User: The target is an MchS3 family protein from Erwiniaceae: MKWKKIYLPGIIALTSLSVHAPPMNIEKKLASVEVFSMGFNGFIAKKMPEQLIYEEALENKNSDSIFKKVIENPDSTPESKAYAACGLWKKNLLNDINPDEILMKKMVTVLRGDILQRESLGSIIHSIKIHGCH
The starting binder is a nanobody: QVQLQESGGGLVQPGGSLRLSCAASGTDLSLNSNGWYRQAPGKERELVASITDDGIKLYAESVEGRFTISRDNVKNTLYLQMNSLKPEDTAMYYCRDHYYKSWGQGTQVTVSS

Co-folded model of the target and the binder:
């Protein structure tokens, strides 16, 4: 681009989201989450912010690609890959991915009730395949 | 430019207590979830305590009942009160906004009999 030569006013008159301003697109927001939590729990009467990011990604028109990219990106957190597995399960695409054994042993911080627990990504993906993501 | 500065670590005997502090500048901690992480030698870092923007406190199973997270919104400072310390609590402790990726220097906690 560009203009860039002359319109270096930081970002641009149109203020289009794609021109620069937004801190991160939804793919990058999801890839950086550090807690995996689904639904309400009996102690916390709200959804965690990470779940709201996941739900926004799930409603995106490019959701299939977003979740696949998150799983494939080595810089994505294990927690984000758990969310991506949920998303792919909802799209009937989870069986299309084959994470390697090293990735499957990565530990995920999971919120159950009000307790943070550590579970392997492999255990979480297995549970998603059997029980789904609700 | 967000800056987080941890302090309050040290050497303590089993059963002892420490209070960690995390002074923040360039951000308002009350607007986001914040947490304390720890990393022992040769292990992955782990989230041990978190406080949400509306004050809900979450703890790892290994520290529940022994550690207490709190936030002072006037001082913009996050705290971790650590009681009944055990050798397995030995680690470098870091504070973090949950979406902030860089790590500060951390503060060392060593529990040794």
Where do they meet?

Model: Numbering each chain sequentially, the binder's CDR2 and nearby framework lie against target L111 and D114 to L116. Binder E44 forms a salt bridge with target R118, D53 and D54 with target K46, and R96 with target E34. All structures and binding outcomes here are computed, with no experiment behind them.

User: If G55->D/Y59->T/H98->Q were made in the binder, would binding suffer?

Model: No, predicted binding would improve greatly, making this the running best. In CDR2, T59 keeps the backbone hydrogen bond to target L116 and adds one to D114, while D55 has no stable contact. In CDR3, position 98 trades light contact with target S32 and E50 for light contact with E34. The pose shifts, and no mutation can be credited alone.

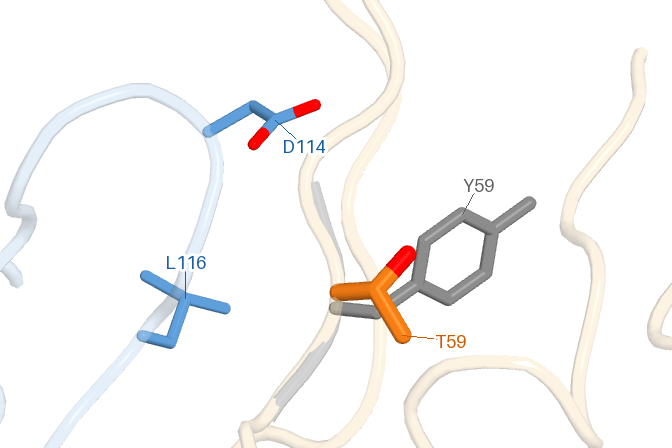
Y59->T near target D114 and L116, with the old side chain gray, the new one orange and target residues blue. Each close-up shows one of several predicted models, with close polar atoms joined by dashes; the discussion ignores those that don't recur across predictions.

User: Does N32->G/L58->R compromise recognition of the target?

Model: No, predicted recognition improves, and both mutations carry forward. Position 32 in CDR1 has no stable contact either way. Like leucine, R58 lies against target L111 and L116, but it exchanges D114 for V35 and forms a salt bridge with E50. Arginine plausibly suits a greasy patch bordered by an acid. As the pose shifts, binder T52 gains target P49, I56 gains M48, and Q98 hydrogen-bonds to the S32 backbone, though D53 loses its salt bridge.

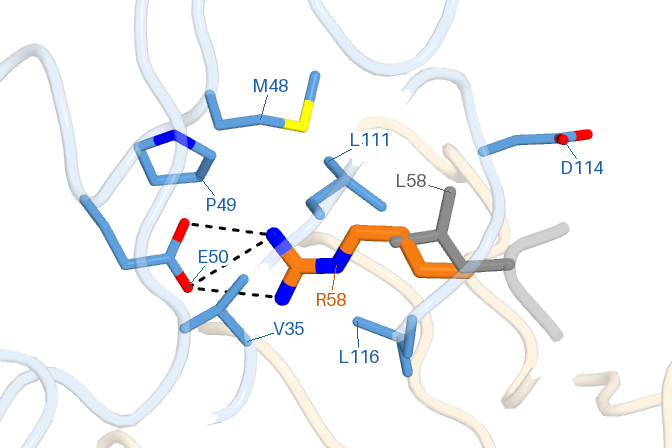
L58->R among target V35, E50, L111 and L116.

User: Is the L31->S/T52->W variant a poorer binder than the running best?

Model: Yes, it is predicted to be far poorer. Position 31 stays out of contact, and W52 meets target P49 as threonine does. However, the pose moves, perhaps to fit the bulky ring. Binder D54 loses target K46 and Q98 loses S32 and E34, although K101 gains a hydrogen bond to the S32 backbone.

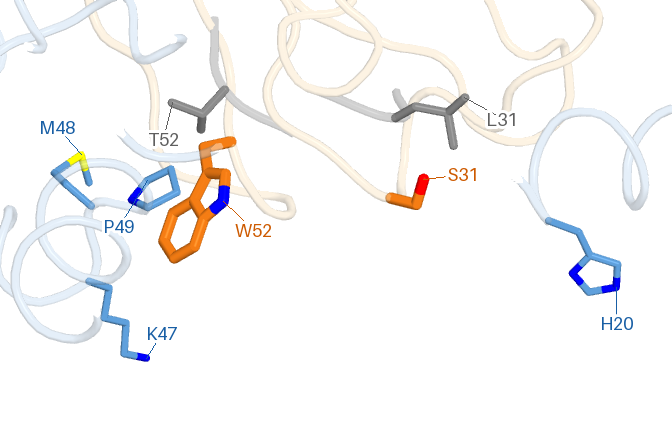
T52->W/L31->S with target H20, M48 and P49.

User: Does D53->Y/R58->H/Y100->L enhance binding?

Model: No, it sharply reduces predicted binding, and no reliable pose emerges. In the running best, D53 only grazes target P49, and Y100 grazes V19, H20 and A21. The likelier cost is at 58, where histidine is shorter than arginine and mostly uncharged, a poor partner for target E50.

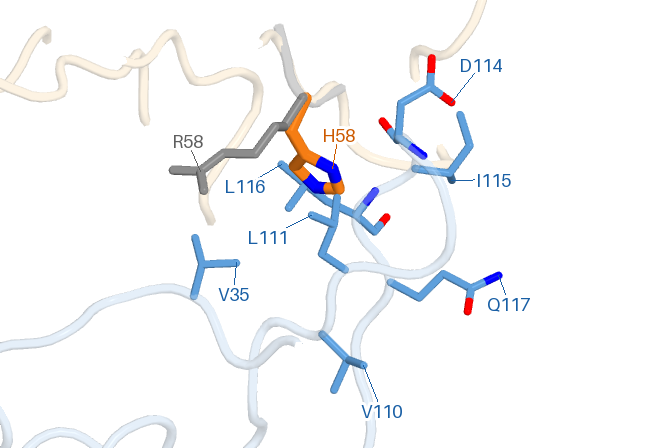
R58->H overlaid on the earlier pose, near target V35, L111 and L116.

User: If S33->N/R58->L/K101->L were made, would binding suffer?

Model: Yes, predicted binding would suffer badly. L58 returns to target L111, D114 and L116, giving up V35 and E50. N33 only brushes target M48 and P49, and L101 loosens the contact with S32. Binder D53 regains target K46, but E44 loses R118, T52 loses P49 and I56 loses M48. This supports a role for R58 without isolating it.

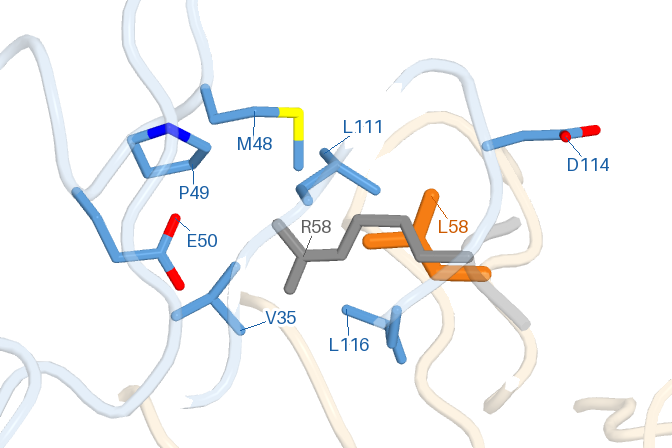
R58->L among target V35, E50, L111 and L116.

User: Does L31->F/T52->S/Y100->T compromise recognition?

Model: Yes, predicted recognition is severely compromised. F31 finds target K5, but the smaller S52 and T100 lose their target contacts. Binder R58 also leaves target V35, and K101 leaves S32. Threonine's methyl group at 52 may help it rest against target P49.

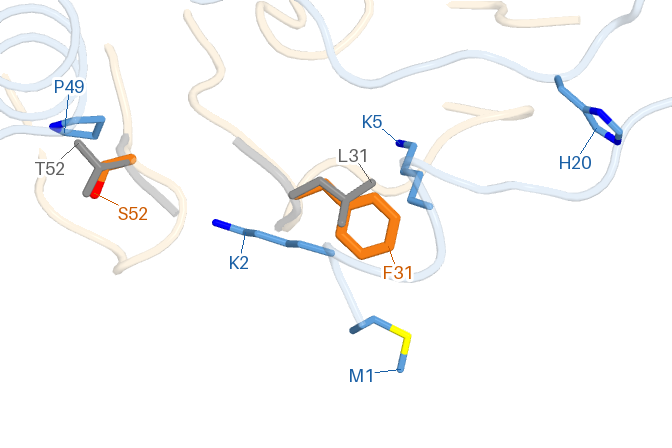
L31->F/T52->S with target K5 and P49.

User: Is R58->Y/Q98->K/Y100->H a poorer binder than the running best?

Model: Yes, far poorer in prediction, with no dependable placement. Tyrosine cannot form the salt bridge to target E50, and lysine replaces the glutamine that meets target S32 and E34. Either could matter, as could the change at 100.

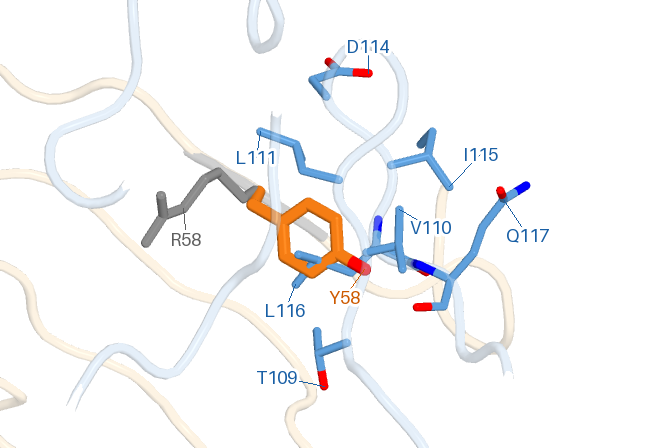
R58->Y overlaid on the earlier pose, near target L111, D114 and L116.

User: Does S33->P/R58->N/Y100->W enhance binding?

Model: No, expected binding falls steeply, and the pose is unresolved. Asparagine lacks arginine's reach and charge. Proline might also distort CDR1, where S33 lightly touches target P49 and E50.

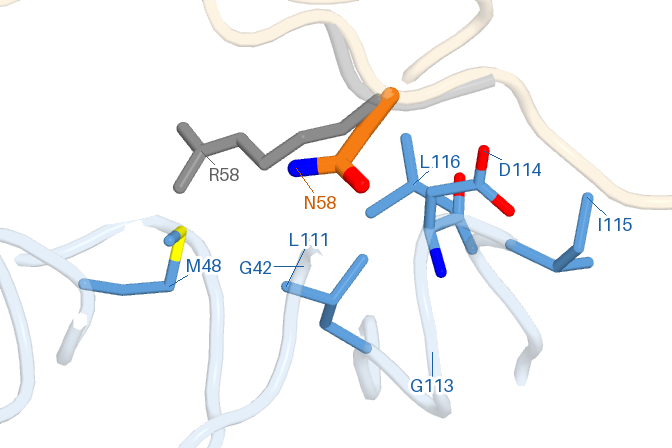
R58->N overlaid on the earlier pose, near target M48, L111 and L116.

User: If T52->L/T59->S were made, would binding suffer?

Model: Yes, modelled binding would drop sharply. L52 still meets target P49, and S59 keeps the backbone bonds to D114 and L116, so local contacts don't explain it. The pose shifts, and in CDR3, Q98 loses target E34 and K101 loses S32.

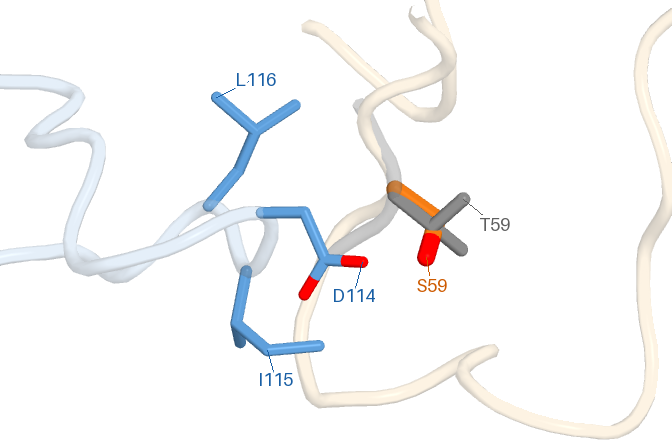
T59->S beside target D114, I115 and L116.

User: Does T52->I/R96->Y/Y99->V compromise recognition?

Model: Yes, predicted recognition is heavily compromised, with no trustworthy pose. Y99 has no stable contact to lose, but tyrosine at 96 removes the charge paired with target E34. Isoleucine also removes the hydroxyl at 52, beside target P49.

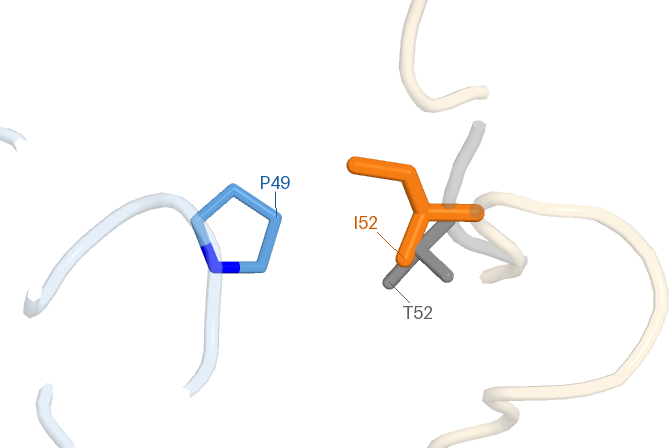
T52->I overlaid on the earlier pose, near target P49.

User: Is R96->N/Y100->W a poorer binder than the running best?

Model: Yes, it is computed to be much poorer, and its placement is uncertain. Although R58 remains, neutral asparagine cannot replace the salt bridge from 96 to target E34. Tryptophan may also fit badly near target V19 to A21.

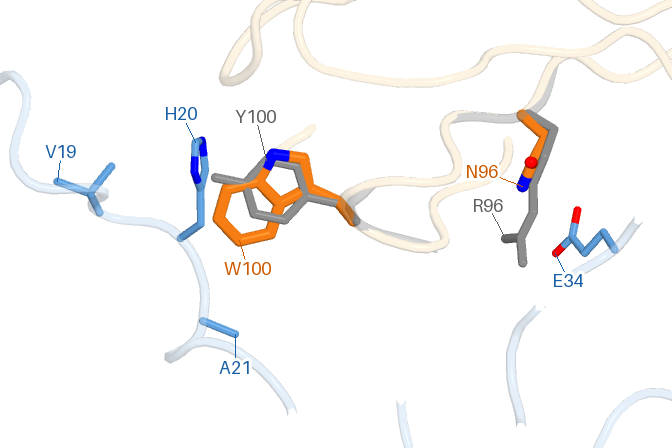
Y100->W/R96->N overlaid on the earlier pose, near target V19, H20, A21 and E34.

User: Does I56->T/R96->K/Y99->S enhance binding?

Model: No, predicted binding is greatly reduced, without a credible pose. Lysine keeps the charge at 96, so arginine's broader hydrogen-bonding group may matter to target E34. Alternatively, threonine may offer too little nonpolar surface where I56 rests on target K46 and M48.

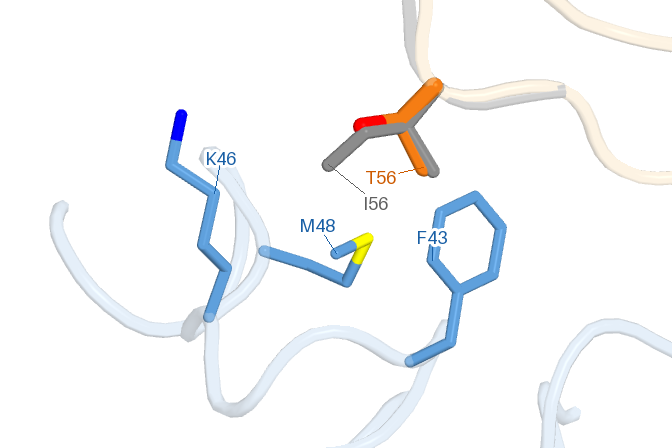
I56->T overlaid on the earlier pose, near target F43, K46 and M48.

User: If I56->F/R58->D/T59->R were made, would binding suffer?

Model: Yes, predicted binding would suffer greatly, with no settled pose. Aspartate at 58 could repel target E50, while larger side chains at 56 and 59 could disturb the packing on target M48 and the backbone pairing with D114 and L116.

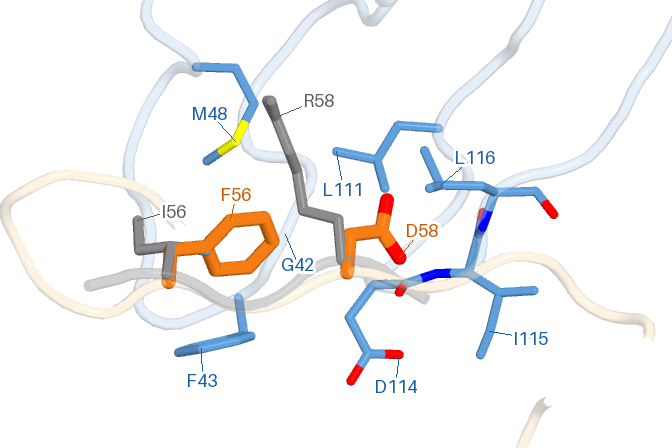
R58->D/I56->F overlaid on the earlier pose, near target M48, L111 and D114.

User: Does R58->Y/T59->Y/Y100->S compromise recognition?

Model: Yes, modelled recognition is far weaker, and the pose is unreliable. Position 59 reverts to its starting tyrosine, which bonded to target L116 but not D114. Position 58 loses the charge for target E50, and 100 loses its ring.

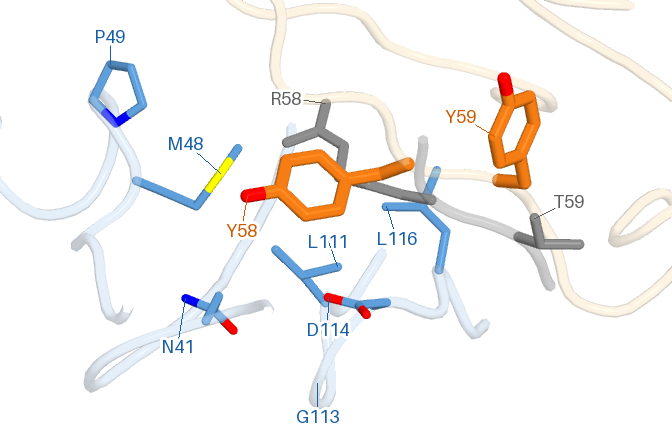
R58->Y/T59->Y near target L111, D114 and L116.

User: Is R58->F/Q98->Y/K101->H a poorer binder than the running best?

Model: Yes, much poorer by prediction, with no convincing placement. Phenylalanine could cover the target's leucines but cannot pair with E50. The other mutations replace the flexible CDR3 side chains that meet target S32 with rings, which may fit less well.

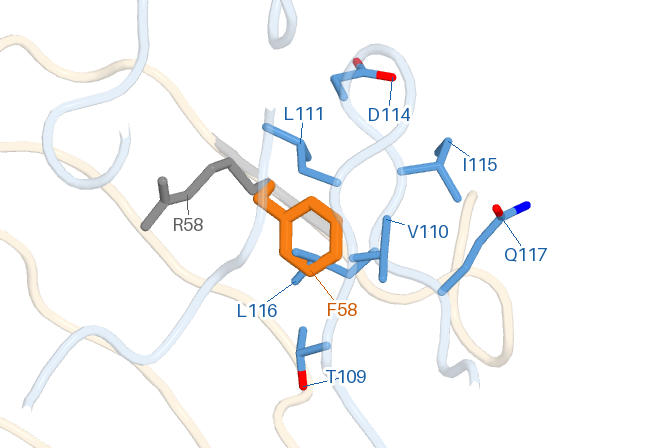
R58->F overlaid on the earlier pose, near target L111, D114 and L116.

User: Does R58->N/R96->P/Y100->N enhance binding?

Model: No, predicted binding declines sharply, and no firm pose is found. The arginines that pair with target E50 and E34 are both gone, as is the tyrosine near V19 to A21. Proline may also strain the base of CDR3.

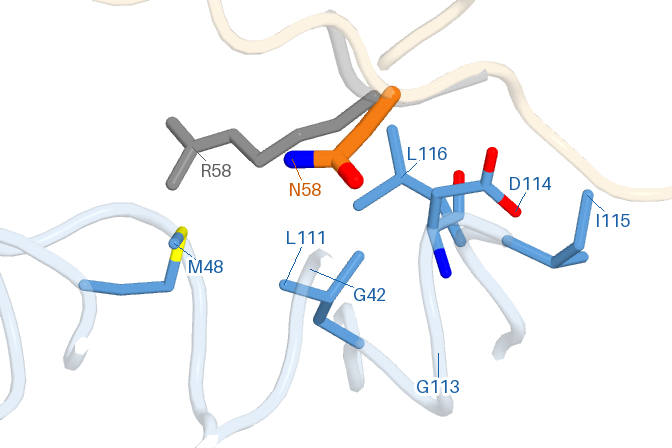
R58->N overlaid on the earlier pose, near target M48, D114 and L116.

User: Which design is best overall?

Model: The one carrying N32->G/G55->D/L58->R/Y59->T/H98->Q. It is predicted to bind far better than the start, with moderate confidence in its interface.

Its sequence is: QVQLQESGGGLVQPGGSLRLSCAASGTDLSLGSNGWYRQAPGKERELVASITDDDIKRTAESVEGRFTISRDNVKNTLYLQMNSLKPEDTAMYYCRDQYYKSWGQGTQVTVSS

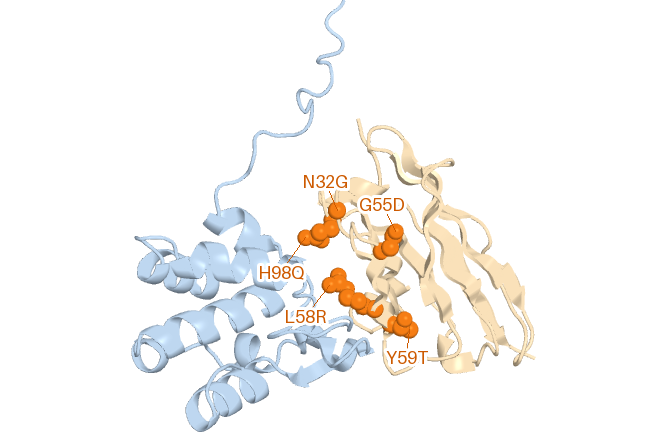
The final complex, target pale blue and binder pale orange, with changed side chains as orange spheres.

User: What does this target want from a binder?

Model: The predictions favor complementary charges around a nonpolar patch. Binder R58 spans target V35, L111 and L116 and pairs with E50, while R96 pairs with E34, supported by Y37's hydrogen bond. Acidic binder residues E44 and D54 meet target R118 and K46. The backbones of binder T59 and E61 bond to the target's D114 to L116 stretch.

Around these, the predictions favor threonine at 52 against target P49, isoleucine at 56 against M48, and polar Q98 and K101 by S32. They argue against replacing either arginine, resizing 52 or 56, or exchanging Y100 despite its light contact. Because every design changes several positions, these preferences remain inferences.